Student: One glutamate stands out at this site, a charged residue beside a hydrophobic patch. It belongs to our target, a putative zinc ribbon domain-containing protein.

The target sequence is: MEIAHRCQSCGMPLGTGFYGSDEAEKDVSDYCRFCFQQGEFTNKDLTLEQMIQTSVDHMKKELHFSEEKAKELTQTTIPHLKRWKK

The starting minibinder, with 70 residues in three helices, is: SKEMRKLNKETMKLFKKLYNKKLAKAKKGSRKEMIKEIQGGLAGFFIAAGKSPKLRKKVIKTLRREIKNA

Co-folded model of the target and the binder:
Amino acid sequence: MEIAHRCQSCGMPLGTGFYGSDEAEKDVSDYCRFCFQQGEFTNKDLTLEQMIQTSVDHMKKELHFSEEKAKELTQTTIPHLKRWKK
Amino acid sequence: SKEMRKLNKETMKLFKKLYNKKLAKAKKGSRKEMIKEIQGGLAGFFIAAGKSPKLRKKVIKTLRREIKNA
């Protein structure tokens, strides 16, 4: 399963050229370049609820999922990512 | 599988292209909100792409369409 090597903020597969960066501009292992730059999340104000709802909205609009299916996929995955775990 | 790794790489390239294209069009004041929407939307696509090869192909087709329309 590919989930173990994914951005712990957005779920994007990680790999060379896609890692985020710390304050010294060195690659970090847990986050992608879109979510984590120079030691900070690129959108620190983003909440778990907002992340899930935006993902659900996109899955419904662009992939034609029902709301129930989109929520099932996102709610079983996103809250378990390191950034969002509590 | 080798085919799945190739599709994952293509998906990553398409996401990067879409992100950069949308961000370049965003006004400076709306950039933060645009980044939030892109990140949330990409999460759903990556989750779907990871569930099956069929869903991954659908995500790739959708990304190509969004890039063309962006």
């Amino acid at each position: 399963m590919e989930i173990a090597h994914r951005c712990q903020s957005c779920g994007m597969p990680l790999g060379t050229g896609f890692y985020g960066s710390d304050e010294a501009e060195k690659d970090v292992s847990d986050y992608c370049r879109f979510c984590f730059q120079q030691g900070e999340f690129t959108n620190k104000d983003l909440t778990l609820e907002q992340m899930i709802q935006t993902s659900v909205d996109h899955m419904k609009k662009e992939l034609h999922f029902s709301e129930e299916k989109a929520k099932e996929l996102t709610q079983t995955t996103i809250p378990h990512l390191k950034r969002w775990k509590k | 599988s080798k085919e799945m790794r190739k599709l994952n790489k293509e998906t990553m390239k398409l996401f990067k292209k879409l992100y950069n294209k949308k961000l370049a069009k965003a006004k400076k004041g709306s950039r933060k909100e645009m980044i939030k929407e892109i990140q949330g939307g990409l999460a759903g696509f990556f989750i779907a792409a990871g569930k099956s090869p069929k869903l991954r192909k659908k995500v790739i087709k959708t990304l190509r369409r969004e890039i063309k329309n962006a």

How are its variants judged?

Tutor: Every effect rests on how a predicted interface is rated, so structures and outcomes alike are computed, not measured.

Student: Does M12K do anything to predicted binding?

Tutor: Yes, it greatly strengthens it in the model and becomes the current lead. Lys12, in the binder's first helix, rests against the target's Met12, Pro13 and Phe18, just as methionine did. Binder Lys32 also gains contact with target Asn43, but the contacts don't explain so large a gain.

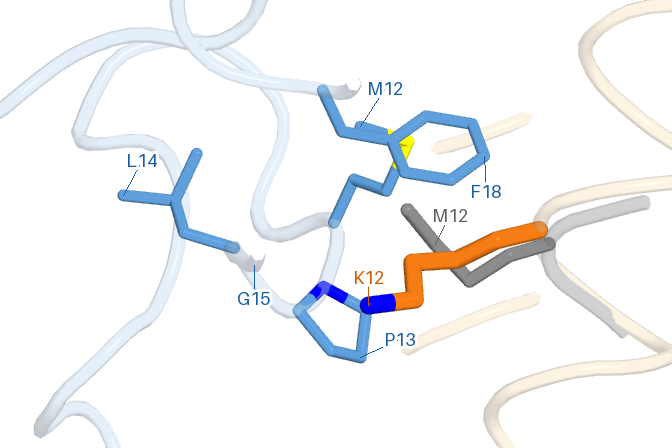
M12K beside target Met12, Pro13 and Phe18, with the old side chain gray, the new one orange and target residues blue. Here and below, any dashes link polar atoms that lie close in one sampled model; the text goes by what most predictions agree on, which may be fewer bonds.

Student: Is N8S beneficial, detrimental or neutral?

Tutor: Neutral in the prediction, so the current lead stays. Asparagine and serine both only graze target Pro13 from the first helix.

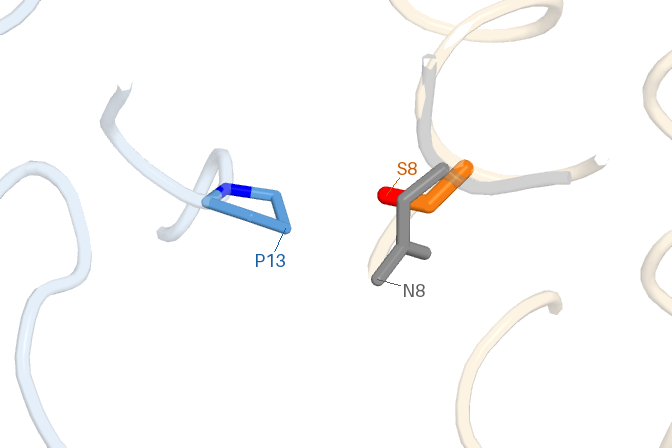
N8S beside target Pro13.

Student: Does Q39I/G40E make this a weaker binder?

Tutor: Yes, it is predicted to be weaker. In the binder's second helix, Gln39 hydrogen-bonds to target Thr42 and the backbone of Phe34, which isoleucine's side chain cannot do. The new Glu40 adds a hydrogen bond to target Thr54. Losing glutamine's bonds may outweigh that, though either substitution could be responsible.

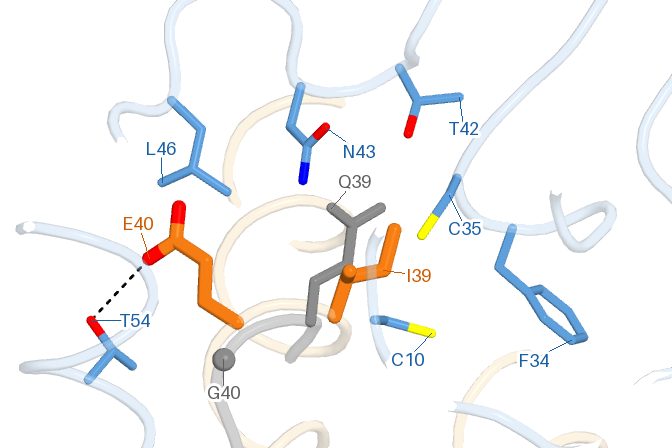
Q39I/G40E among target Phe34, Cys35, Thr42, Leu46 and Thr54.

Student: Is A43V/F46R a stronger binder than the current lead?

Tutor: No, it is modelled as weaker. Both sit in the second helix. Val43 keeps alanine's contact with target Cys10 and adds Met51 and Ile78. Arg46 hydrogen-bonds to the backbone of target Gly11, but gives up phenylalanine's packing against Met12 and Pro13 and approaches target Arg6. Crowding and charge repulsion are both plausible costs.

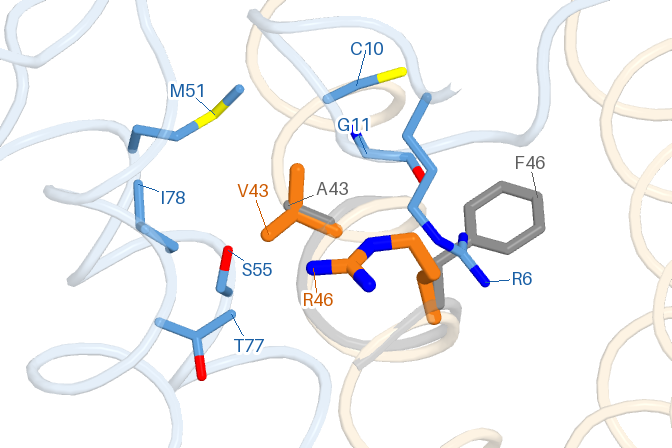
A43V/F46R among target Arg6, Cys10, Gly11, Met51 and Ile78.

Student: Does L42I/E66K affect binding at all?

Tutor: Yes, predicted binding is much stronger, and both join Lys12 in the current lead. Ile42, in the second helix, touches target Cys10 and Met12 as leucine did. In the third helix, Glu66 sat near the like charge of target Glu62, the glutamate you noticed, whereas Lys66 forms a salt bridge with it. Turning repulsion into attraction is an appealing explanation, but neither substitution is tested alone.

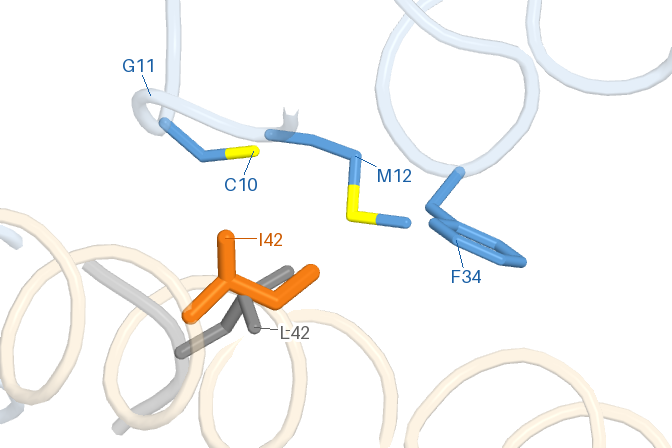
L42I beside target Cys10, Gly11, Met12 and Phe34.

Student: Which label fits K36E: beneficial, detrimental or neutral?

Tutor: Strongly detrimental, by prediction. Lys36, in the second helix, lies against target Leu46 and Thr54. Glutamate keeps Leu46 but trades Thr54 for Asn43. A shorter, negative side chain may suit this area poorly, especially with target Asp45 in the same loop.

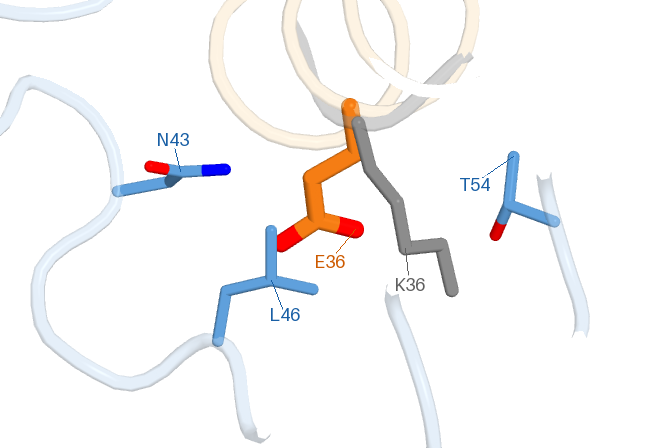
K36E beside target Asn43, Leu46 and Thr54.

Student: Does E37A/A48L weaken binding?

Tutor: Yes, computed binding is far weaker. In the second helix, position 37 only brushes target Thr54 before and after. Ala48 touches target Phe65, while leucine also reaches Met59, Leu63 and Leu73. More contact need not mean a better fit: leucine may crowd this patch, though losing binder Glu37 could matter too.

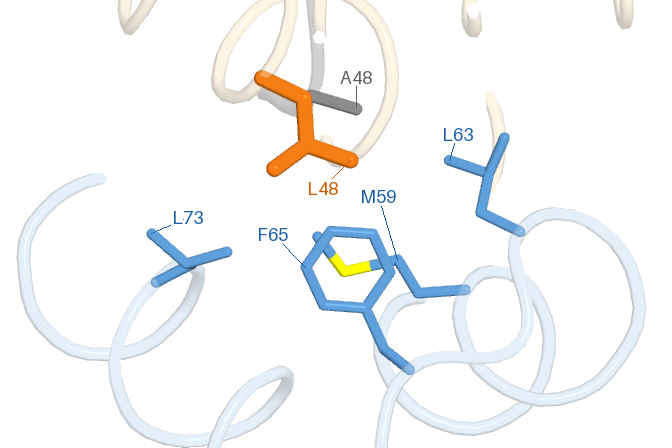
A48L among target Met59, Leu63, Phe65 and Leu73.

Student: Does K16Y/G40Y bind more strongly than the current lead?

Tutor: No, it is expected to bind far more weakly. Binder Lys16 touches target Phe18, and tyrosine adds Met12, Phe34 and a hydrogen bond to Phe18's backbone. Binder Gly40 skims the target helix around Thr54 and Ser55, whereas Tyr40 presses on Leu46 and Thr54. That ring might hold the helices apart, but the two effects aren't separated.

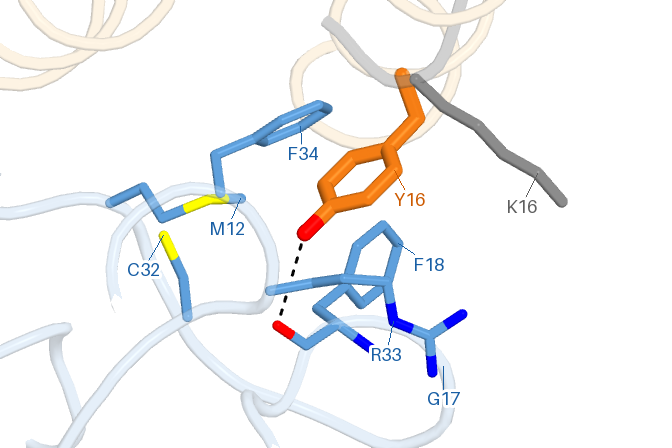
K16Y beside target Met12, Phe18 and Phe34.

Student: Does K12M/F45K make any difference?

Tutor: Yes, it sharply weakens predicted binding. Restoring the binder's methionine undoes the earlier favorable substitution, which might be enough by itself. In the second helix, Lys45 exchanges phenylalanine's packing against target His58 and Leu63 for a salt bridge with Glu62, and that doesn't rescue the variant.

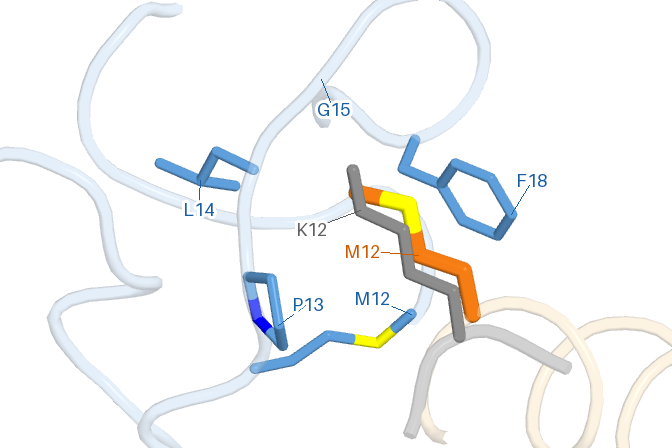
K12M beside target Pro13, Leu14 and Phe18.

Student: Would you call F46W/K58I beneficial, detrimental or neutral?

Tutor: Detrimental in the model. In the current lead, Phe46 sits against target Met1, Arg6 and Gly11, while tryptophan lies on Met12 and Pro13. In the third helix, Lys58 touches target Leu63 and hydrogen-bonds to its backbone, but isoleucine hardly reaches it. That lost bond may contribute.

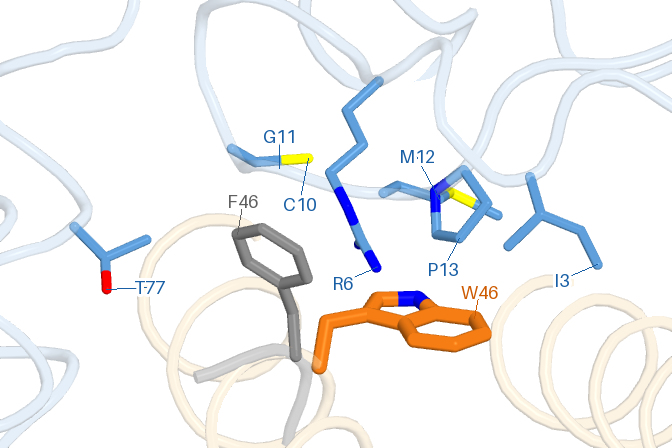
F46W among target Arg6, Gly11, Met12 and Pro13.

Student: Is the binder weaker with K12R/F45L?

Tutor: Yes, far weaker, as predicted. Arg12 keeps lysine's contacts with target Met12 and Phe18 and hydrogen-bonds to Pro13's backbone. Leu45 retains target Leu63 but loses His58. Both replacements of binder Phe45 lose that histidine contact, suggesting the ring is useful, although neither comes alone.

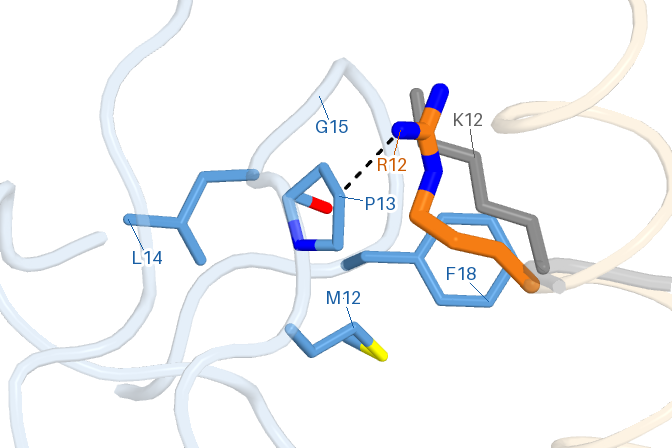
K12R beside target Met12, Pro13, Leu14 and Phe18.

Student: Is A48E stronger than the current lead?

Tutor: No, its predicted binding is far weaker. Where alanine touches target Phe65, glutamate meets both Phe65 and Leu73, placing a charge against hydrophobic side chains. Since the leucine-containing variant also fares badly, size may matter here as well as charge.

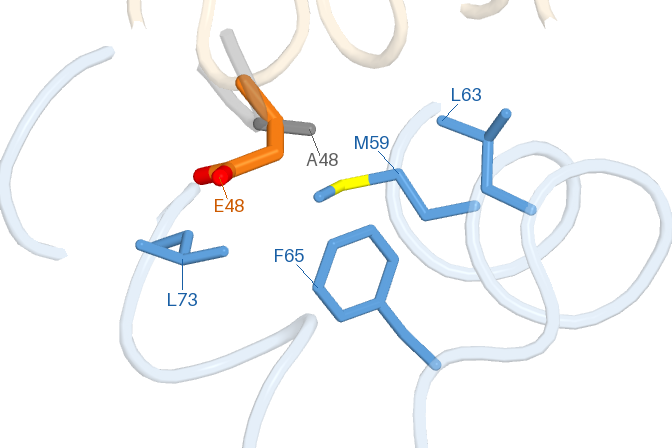
A48E among target Met59, Leu63, Phe65 and Leu73.

Student: Does K12F change binding at all?

Tutor: Yes, modelled binding drops steeply. Phenylalanine keeps target Met12 and Phe18 but loses Pro13, and binder Lys16 loses its contact with Phe18. Lysine now beats both methionine and phenylalanine in single substitutions, perhaps because this loop suits a flexible chain with an amino tip.

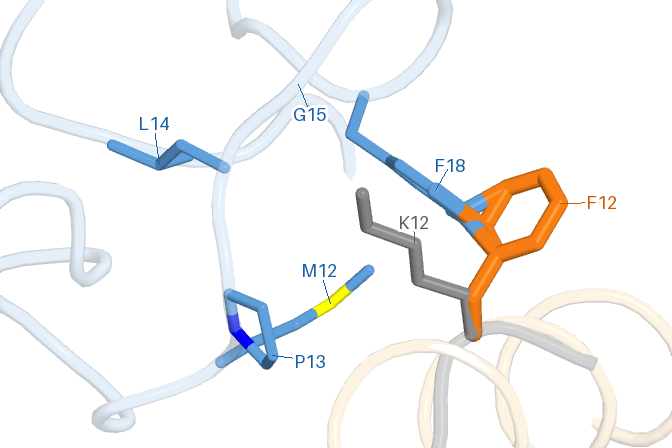
K12F beside target Met12, Pro13 and Phe18.

Student: How would you label A43V/G50F?

Tutor: Strongly detrimental to predicted binding. Binder Ala43 shares a backbone hydrogen bond with target Cys10; valine instead packs among Cys10, Met51, Ser55 and Ile78. Further along the second helix, Gly50 grazes target Met1, while phenylalanine leans on Arg6. Both Val43 variants lose ground, which hints at limited room without isolating the cause.

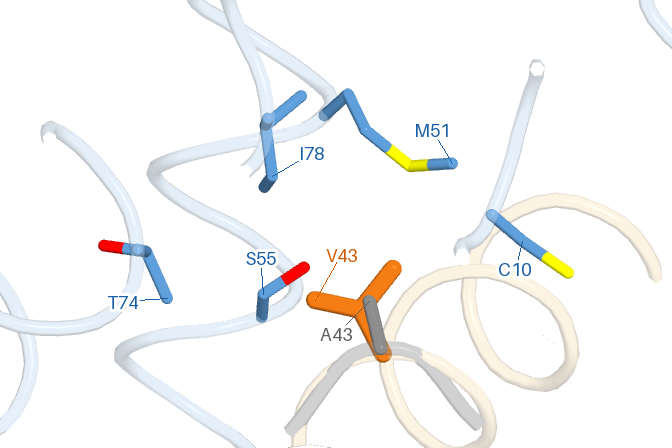
A43V among target Cys10, Met51, Ser55 and Ile78.

Student: Does K36N/L55V make it a weaker binder?

Tutor: Yes, the prediction is weaker. Asn36 hydrogen-bonds to target Asn43 but gives up lysine's packing against Leu46 and Thr54. In the third helix, Val55 loses leucine's contact with target Phe65 and only brushes Leu63. Either side chain may be too short.

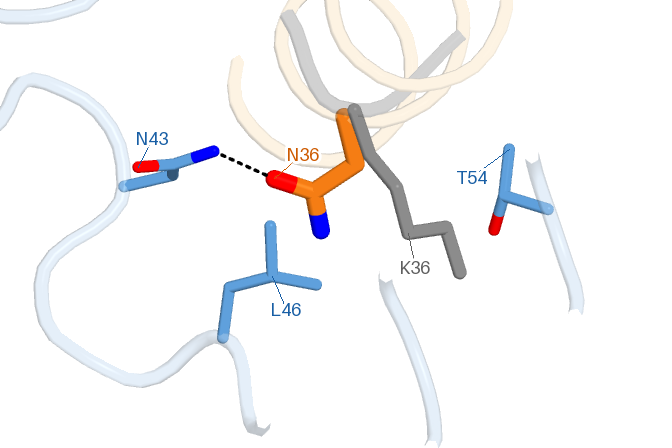
K36N beside target Asn43, Leu46 and Thr54.

Student: Is G50V/T62Y a stronger binder than the current lead?

Tutor: No, it is computed to be far weaker. Val50 grazes target Glu2 rather than Met1. Tyr62, in the third helix, touches target Leu63 as threonine did, but binder Lys58 loses its packing and hydrogen bond there. The bulky ring may displace it, though valine could also contribute.

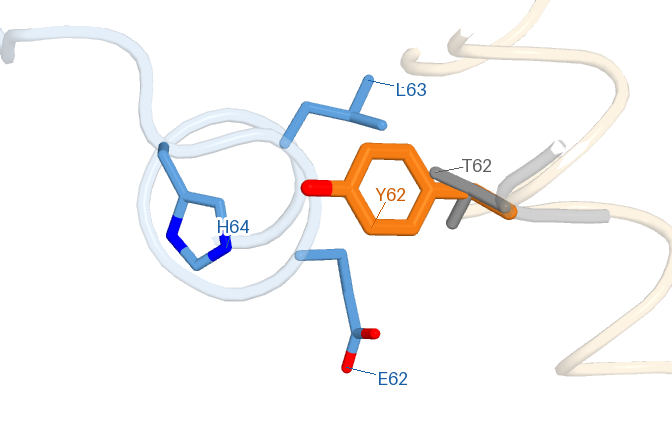
T62Y beside target Glu62, Leu63 and His64.

Student: Does R56A/T62V do anything to binding?

Tutor: Yes, it strengthens predicted binding, and both enter the current lead. Position 56, also in the third helix, has no consistent target contact with either side chain. Val62 rests against target Glu62, where threonine touched Leu63. Contacts along the binder's first helix shift too, so the source of the gain is unclear.

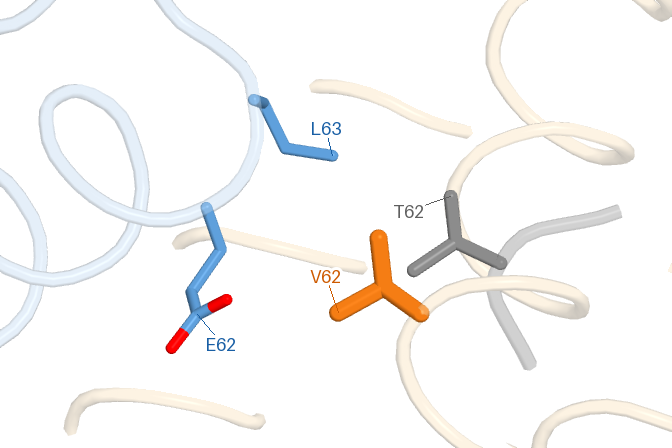
T62V beside target Glu62 and Leu63, with the old binder laid onto the new pose.

Student: In this current lead, is N8S beneficial, detrimental or neutral?

Tutor: Detrimental, the model predicts. Both side chains touch target Pro13, but binder Lys12 loses its hydrogen bond to that proline's backbone, and binder Lys16 leaves target Phe34. The effect may be indirect. A substitution that is neutral in one background can be costly in another.

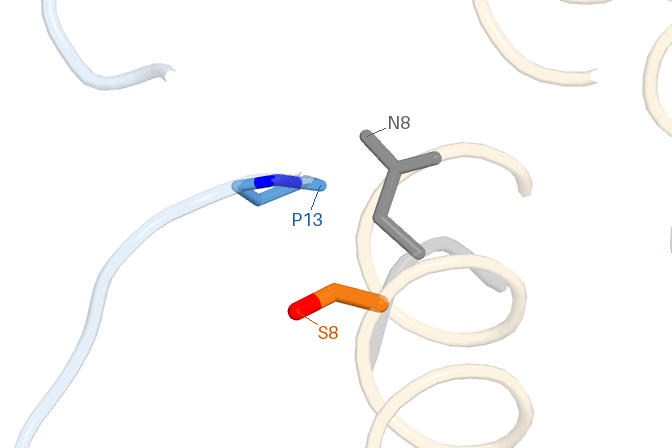
N8S next to target Pro13.

Student: Which design is best overall?

Tutor: The one carrying M12K/L42I/R56A/T62V/E66K. It is predicted to bind far better than the start, with a confidently modelled interface.

Its sequence is: SKEMRKLNKETKKLFKKLYNKKLAKAKKGSRKEMIKEIQGGIAGFFIAAGKSPKLAKKVIKVLRRKIKNA

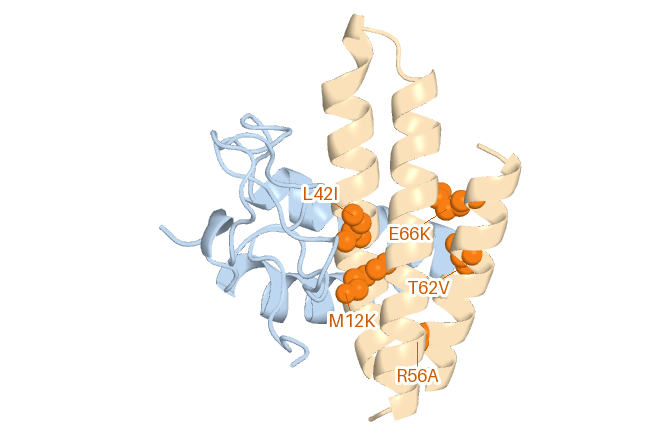
The final complex, with the target pale blue, the binder pale orange and side chains that differ from the start as orange spheres.

Student: What does this target want from a binder?

Tutor: The predictions favor a second helix that mixes hydrophobic packing with polar anchors. Binder Ile42 and Phe46 cover the target loop around Met12, Phe45 meets target His58 and Leu63, and Ile47 lies against target Leu73 and Ile78. Binder Gln39 supplies hydrogen bonds, and the long Lys36 reaches target Leu46. Small residues appear preferable at binder positions 40, 43, 48 and 50.

On the first helix, they favor Lys12 and Asn8 beside target Pro13. On the third, they favor Leu55 against target Phe65, Lys58 bonding to the backbone of target Leu63, and a compact Val62 with positive Arg65 and Lys66 around target Glu62.

Single substitutions argue most clearly against glutamate at binder positions 36 and 48, and methionine or phenylalanine at 12. Paired substitutions suggest, less certainly, avoiding bulk at the small positions and shorter side chains at 36, 55 and 58.